The target is a TIGR03067 domain-containing protein from Brevundimonas.

Target sequence: MFASIIASVALALATPPNFQDASRDISAKHEQAPLAGRWTGVMGLGDTEHPINLWFDPDERAGRFQIIGLTSDRNPIQSVTRRGDIVTFTLPSNPVHEFRGTINGARLTGTVRIGGSSNRFSVQRVR

Starting antibody Fv, with heavy chain (HC) and light chain (LC) each numbered sequentially: VH: QVQLQQSGAELSKPGASVKMSCKASGYTSDDLDIHWIKQRPGQGLEWIGYIESEFDEIEYNQNFKDKATLTADKSSSTAYMELSSLTSEDSAVYYCARDNYLYQYWGQGTTLTVSS VL: DIQLTQSPSSLAVSAGDNVTMSCKSSQSLLHSFFNKYLLAWYQQKPGQSPKLLIYWASTRYSGVPDRFTGSGSGTDFTLTISRVQVEDLAIYYCHQTFNGHTFGGGTKLEIK

Backbone model:
């Protein structure tokens, strides 16, 4: 969609000029930052941190997960749910890895529970 | 640095209730993920439950569901545990511990004595 | 519920000895994705809070001396302390987080 907000010619260095209407203002407030695509960052693993990749499919119901250097990139993500800015998803494992995070723009941060213990994770959209 | 500071020793009578606290400091996040553990004199460790303030999760050991009530105040970084209908079996040291992949940080413990 | 049985309940040794203590689980603690056992060991010195020593059965927590060694597979786990020092006087607890939370009954280590 071309957004034709009146461009601030001199200093529109922050964002491109686009235009919107009233329903778009409401949609921007409730329009959830996209989940689909690739995310990269870190996850706690024991008392260390490891780099990770996350991919969410275009329908945002499934995806893939990788611990870079430790696993392949073919580990499925399942049970993706989203309520507002809160995203929950799991790996098919026993006990289940449960990720619960808050999406804020291009960042997704939260906890991963592994049985009775948890670590933090923080990823940023690649694109 | 990271610290968990628990409230002081409690002396209570059977049938009463007591509320103890666990204040977290030295963290860069306001969020709490606090577990509570009981240790009776000369005995081992028993998990009571946890409370987590980022997503408002609480879980209890079944043995404590009618004994303990966990709450938290995110603005003061403090978790609370209330024990009700006290008996001599509740005399113990109670620890809080932060879940940062297992219990890497523990409070100093709160001693509860329930005298008959 | 998962039961953890520690043995012996206590032991006494001289400084410099090697010691071994056992933790047995009523069921496997193996996490299917990481291929790691969700079993930890804690040390509780007299008058102190417990401290994490070992997780995933054999991984030392940061700063733990290498004389503490965790091992085991299946349902049988072992903590070994080589060249025991006087400051190792403590009760040692195993802890599982595979399903719920269970602590073993503890093994008390005394130094003669």
């Amino acid at each position: 969609m071309f957004a034709s907000i009146i461009a601030s010619v001199a200093l529109a260095l922050a964002t491109p000029p686009n235009f919107q209407d009233a329903s778009r203002d409401i949609s921007a407030k409730h329009e959830q930052a996209p989940l689909a695509g690739r995310w990269t960052g870190v996850m706690g693993l024991g008392d260390t941190e490891h780099p990770i990749n996350l991919w969410f499919d275009p329908d945002e119901r499934a995806g893939r997960f990788q611990i870079i250097g430790l696993t392949s990139d073919r580990n499925p993500i399942q049970s993706v749910t989203r309520r507002g800015d809160i995203v929950t998803f799991t790996l098919p494992s026993n006990p289940v890895h449960e990720f619960r995070g808050t999406i804020n723009g291009a960042r997704l941060t939260g906890t991963v529970r592994i049985g009775g213990s948890s670590n933090r994770f923080s990823v940023q959209r690649v694109r | 640095q990271v610290q968990l500071q628990q409230s002081g020793a409690e002396l209570s009578k059977p049938g009463a209730s007591v509320k103890m606290s666990c204040k977290a400091s030295g963290y860069t996040s306001d969020d709490l993920d606090i577990h509570w553990i009981k240790q009776r004199p000369g005995q081992g460790l028993e998990w009571i439950g946890y409370i987590e303030s980022e997503f408002d999760e609480i879980e209890y050991n079944q043995n404590f569901k009618d004994k303990a009530t966990l709450t938290a105040d995110k603005s003061s970084s403090t978790a609370y545990m209330e024990l009700s209908s006290l008996t001599s079996e509740d005399s113990a040291v109670y620890y809080c511990a932060r879940d940062n992949y297992l219990y890497q940080y523990w409070g100093q413990g709160t001693t509860l004595t329930v005298s008959s | 519920d998962i039961q953890l049985t520690q043995s012996p309940s206590s032991l006494a040794v001289s400084a410099g000895d090697n010691v071994t203590m056992s933790c047995k689980s009523s069921q496997s603690l193996l996490h299917s994705f990481f291929n790691k056992y969700l079993l930890a060991w804690y040390q509780q010195k007299p008058g102190q809070s417990p401290k994490l020593l070992i997780y995933w059965a054999s991984t030392r927590y940061s700063g733990v001396p290498d004389r503490f060694t965790g091992s085991g597979s299946g349902t049988d786990f072992t903590l070994t302390i080589s060249r025991v020092q006087v400051e190792d006087l403590a009760i040692y607890y195993c802890h599982q987080t595979f399903n719920g939370h269970t602590f073993g009954g503890g093994t008390k280590l005394e130094i003669k």

All structures here, and all verdicts on whether binding strengthens, weakens or holds, come from computation rather than measurement.

The first variant swaps F to Y at HC position 55, and predicted affinity falls. The ring still lies against target I86, R100 and G101, and its new hydroxyl hydrogen-bonds to target T102. That bond may not repay the cost of taking the hydroxyl out of water. The starting design remains the reference.

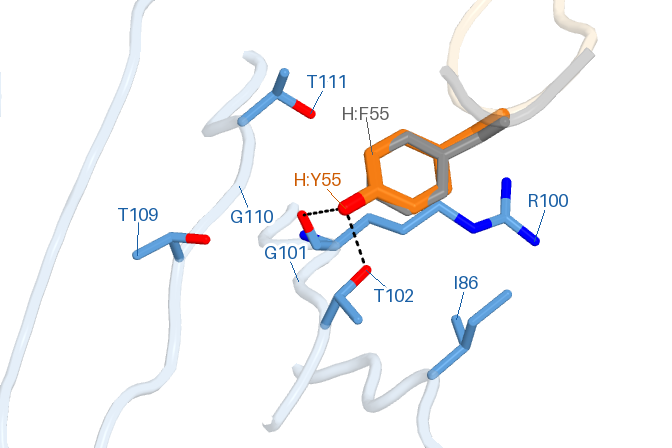
F to Y at HC position 55 near target I86, R100, G101 and T102, with the old side chain gray, the new one orange and target residues blue. In every panel, a dashed line is a polar contact in that particular model; the text goes by what most predictions agree on, which may be fewer bonds.

The next variant combines Y to H at HC position 101, Q to S at HC 104, L to P at LC 38 and R to E at LC 60. It comes out behind in the prediction. HC H101 still reaches target G46 but loses the tyrosine's contacts with S117 and N119 and its backbone hydrogen bond to S118. LC P38 gives up target P95, while the other two positions had little or no contact to lose. The thinner interface probably explains the result, though no single swap can be blamed.

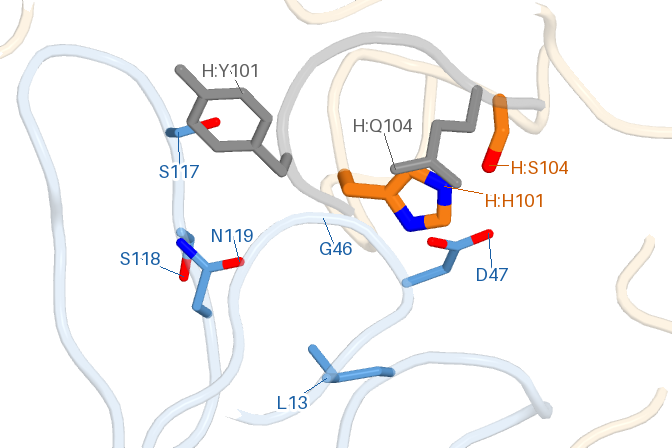
Y to H at HC position 101 and Q to S at HC 104, with target G46, D47 and S117 to N119.

Swapping E to Y at HC position 54, Y to L at HC 101, L to Y at HC 102 and L to V at LC 38 is predicted to be deleterious. HC Y54 trades a salt bridge with target R120 for hydrogen bonds to T109 and nearby packing, while HC D31 and D33 pair with R120 instead. HC L101 lacks the backbone bond to target S118, HC Y102 leaves S117, and LC V38 leaves P95. These losses apparently outweigh the gains.

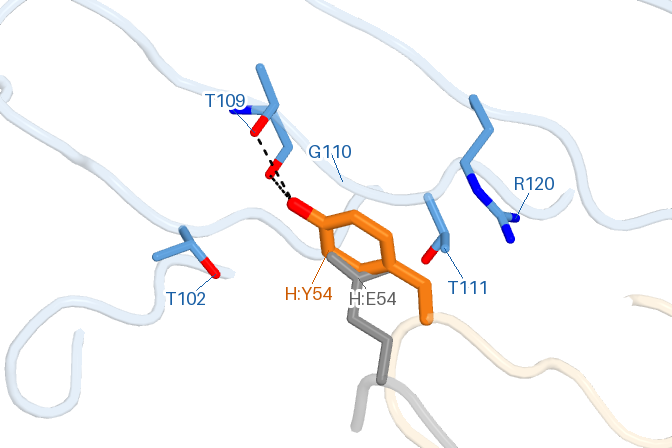
E to Y at HC position 54, with target T109, G110, T111 and R120.

With Y to M at HC position 50, predicted affinity rises. The tyrosine rested against target R113, whereas methionine makes no consistent target contact, so the contacts do not explain the gain. A slimmer, more flexible side chain may simply fit better. This variant becomes the reference.

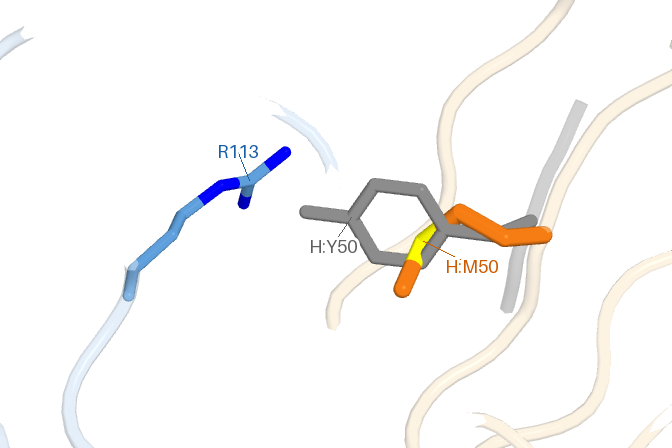
Y to M at HC position 50, beside target R113.

Four LC swaps follow: L to E at position 30, F to N at 34, L to R at 38 and Y to F at 55. Predicted affinity falls sharply, and the complex cannot be modelled reliably, so the new contacts are unknown. In the reference, LC L30 only grazes target N94, but F34 meets target L45, H97 and I114, L38 meets P95, and Y55 hydrogen-bonds to D47. Putting polar groups on greasy contacts while removing a bonding hydroxyl plausibly undermines this side of the interface.

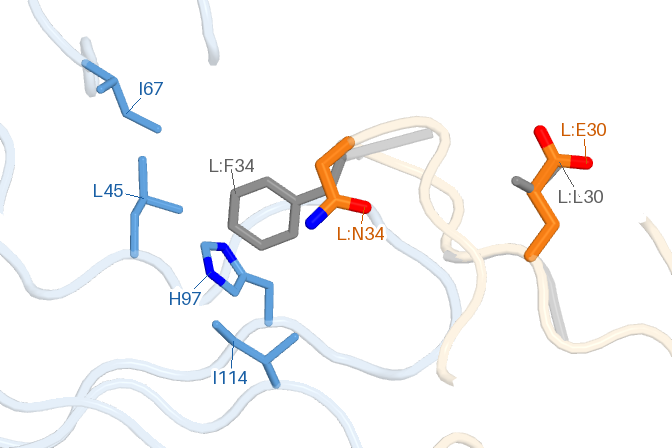
F to N at LC position 34 and L to E at LC 30, laid onto the reference pose with target L45, I67, H97 and I114.

D to N at HC position 99 comes out behind in the prediction. Aspartate hydrogen-bonds to target S117 and the S118 backbone. Asparagine, similar in shape but uncharged, bonds only to S118, and neighboring contacts shift. The altered bonding around S117 may be the cost in this setting.

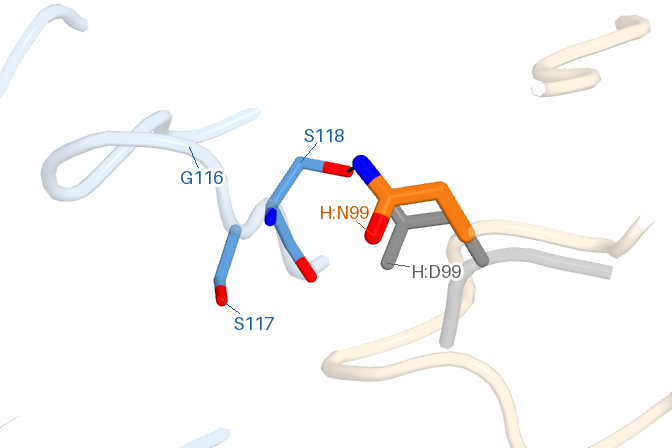
D to N at HC position 99, with target G116, S117 and S118.

Predicted affinity also falls with L to R at HC position 102. Arginine reaches target G46 and D47 and hydrogen-bonds to the G46 backbone, but forms no salt bridge. Meanwhile, the backbone bonds from HC 102 to target S117 and from HC Y101 to S118 disappear, suggesting that the loop sits less well against this strand.

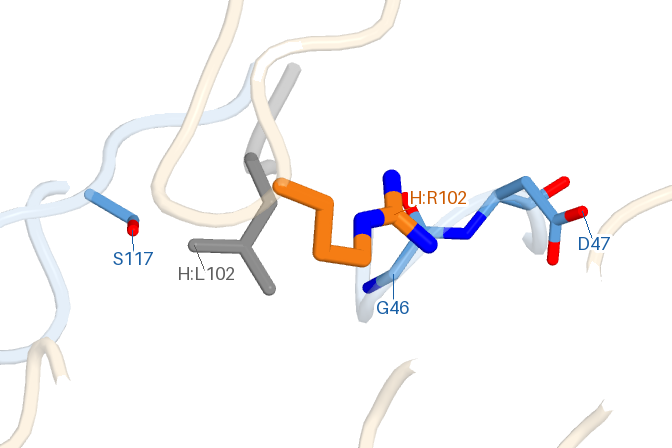
L to R at HC position 102, with target G46, D47 and S117.

Y to R at HC position 101 is predicted to be deleterious. Arginine keeps the backbone bond to target S118 and the contact with G46, but turns toward G44 and T48, leaving I114, S117 and N119. HC D99 and L102 also lose their bonds to target S117, so disturbance of the surrounding loop may matter as much as the missing ring.

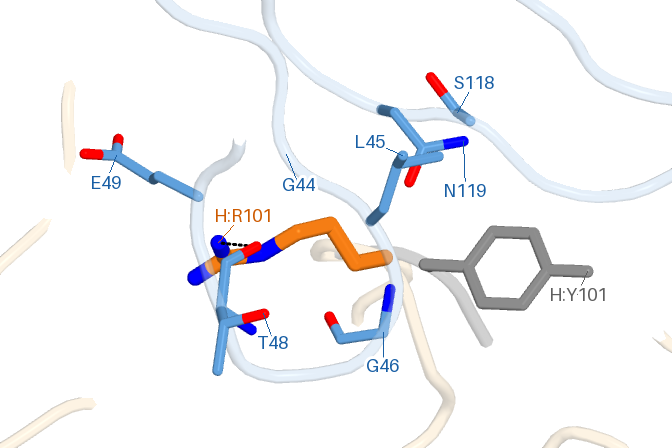
Y to R at HC position 101, with target G44, G46, T48, S118 and N119.

H to D at LC position 31 is predicted to be beneficial. Aspartate stays against target P95 but exchanges a hydrogen bond to its backbone for one to target H97, and nearby LC F33 gains contact with target I67 and T71. A short hydrogen-bond acceptor seems to suit H97 and may help seat the neighboring ring. The reference now carries HC M50 and LC D31.

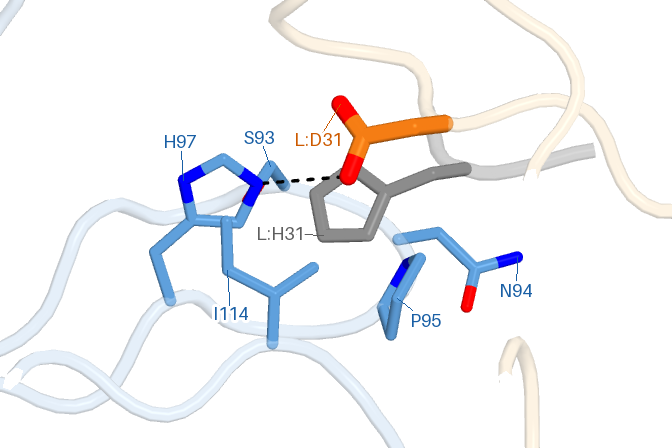
H to D at LC position 31, with target N94, P95 and H97.

The next variant has L to F at HC position 102, F to N at LC 98, G to T at LC 100 and H to K at LC 101. It comes out far behind in the prediction. LC N98 loses the ring's packing against target N94 and P95. LC K101 touches target G116 and S117 but lacks histidine's bond to the G116 backbone. HC F102 leaves target G46, and LC T100, like the glycine, only brushes G116. The lost ring and bond are likely contributors, though neither is tested alone.

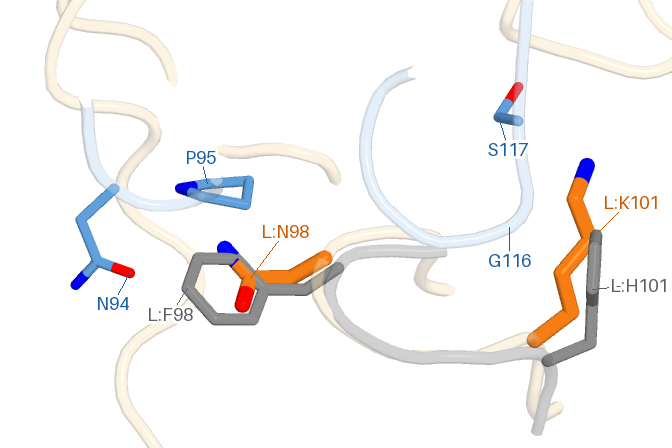
H to K at LC position 101 and F to N at LC 98, with target N94, P95, G116 and S117.

F to Y at LC position 98 is predicted to be neutral. Either ring lies against target N94 and P95, and the hydroxyl adds no contact. The reference keeps phenylalanine.

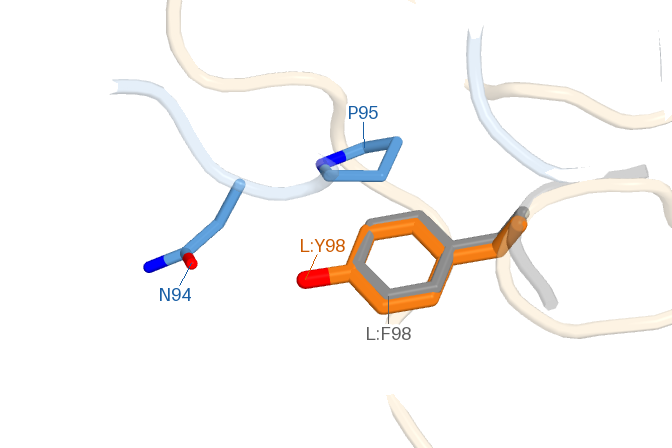
F to Y at LC position 98, with target N94 and P95.

Combining E to L at HC position 52, D to N at HC 99, S to T at LC 32 and F to L at LC 34 raises predicted affinity. HC L52 meets target S118, where glutamate had no lasting contact. HC N99 only skims target S117 and S118, while HC Q104 newly engages G46 and D47. LC T32 preserves the bonds to the target N94 backbone, and LC L34 keeps L45 and H97 but releases I67 and I114. No swap can take sole credit, and HC N99 was unfavorable alone, so it may be offset or better accommodated here. All four enter the reference.

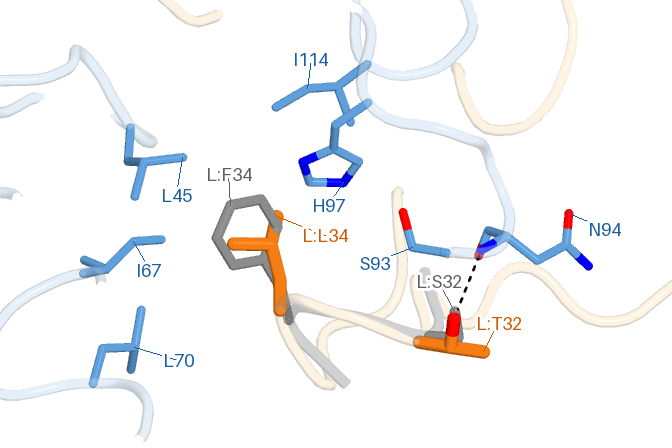
F to L at LC position 34 and S to T at LC 32, with target L45, I67, N94, H97 and I114.

Predicted affinity holds about steady with N to V at HC position 99, Y to G at HC 101, Q to K at HC 104 and T to D at LC 97. HC V99 remains marginal, and HC G101 makes the backbone bond to target S118. Tyrosine only brushes the target in this reference, which may be why it can be spared. LC D97 keeps the bonds to target G116 and S117. HC K104 forms a salt bridge with target D47, but LC Y55 loses a hydrogen bond to that residue, perhaps cancelling the gain. The reference is unchanged.

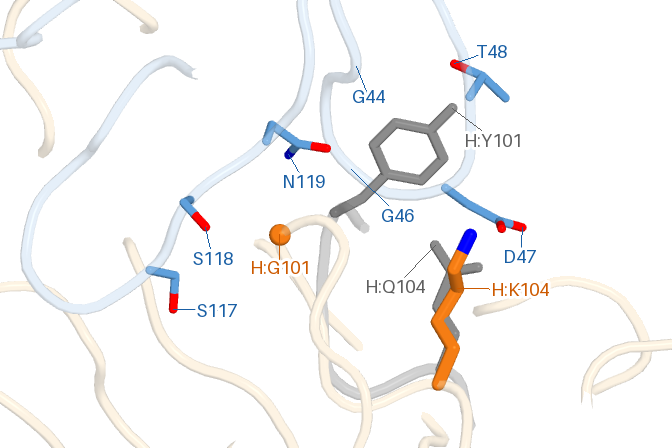
Y to G at HC position 101 and Q to K at HC 104, with target G46, D47 and S117 to N119.

Swapping D to P at HC position 31, D to H at HC 33, Y to F at HC 101 and T to D at LC 32 is also predicted to be neutral. HC P31 settles against target R120, HC H33 keeps the bond to S118, and HC F101 engages G46, S118 and N119. LC D32 retains the bonds to target N94 and adds packing there and at S93. HC Q104 loses its target contacts and LC L34 loses target L45, so gains and losses may balance. These swaps are not kept.

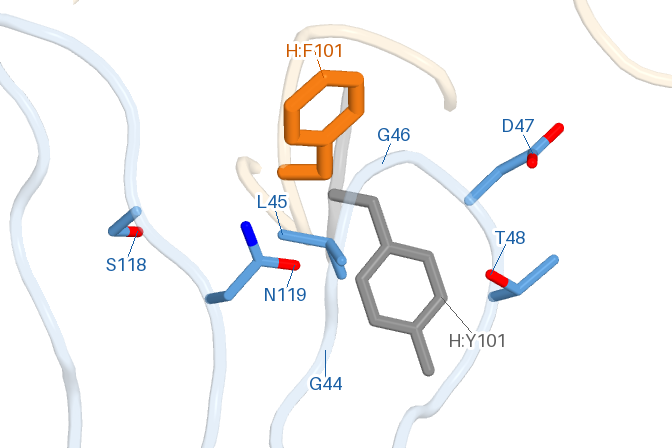
Y to F at HC position 101, with target G46, S118 and N119.

The best design therefore carries HC M50, L52 and N99 with LC D31, T32 and L34. Its interface is modelled confidently, and it comes out far ahead of the start in the prediction.

Final sequence: VH: QVQLQQSGAELSKPGASVKMSCKASGYTSDDLDIHWIKQRPGQGLEWIGMILSEFDEIEYNQNFKDKATLTADKSSSTAYMELSSLTSEDSAVYYCARNNYLYQYWGQGTTLTVSS VL: DIQLTQSPSSLAVSAGDNVTMSCKSSQSLLDTFLNKYLLAWYQQKPGQSPKLLIYWASTRYSGVPDRFTGSGSGTDFTLTISRVQVEDLAIYYCHQTFNGHTFGGGTKLEIK

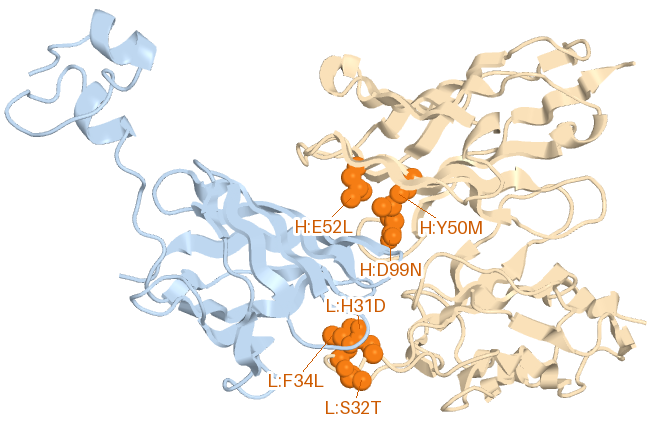
The final complex, with the target pale blue, the binder pale orange and side chains that differ from the start as orange spheres.

The predictions favor a nonpolar core, with LC F33 against target F65, I67 and L91, LC L34 and W56 against L45, and LC L38 and an aromatic LC 98 against P95. Around it they favor hydrogen-bonding groups: LC D31 to target H97, LC Y55 to D47, LC H101 to G116, and backbone bonds from LC 32 and 97 to N94 and G116. On the HC, they favor methionine over tyrosine at 50 and phenylalanine over tyrosine at 55. The best design also pairs HC E54, E57 and E59 with target R120, R100 and R113, though these charges were never tested singly.

The predictions argue against arginine at HC 101 or 102 and, from combined swaps only, against shortening LC 38 or making LC 34, 38 or 98 polar. HC 99 and 101 appear to depend on their surroundings, and an added hydrogen bond offers little if it displaces existing contacts.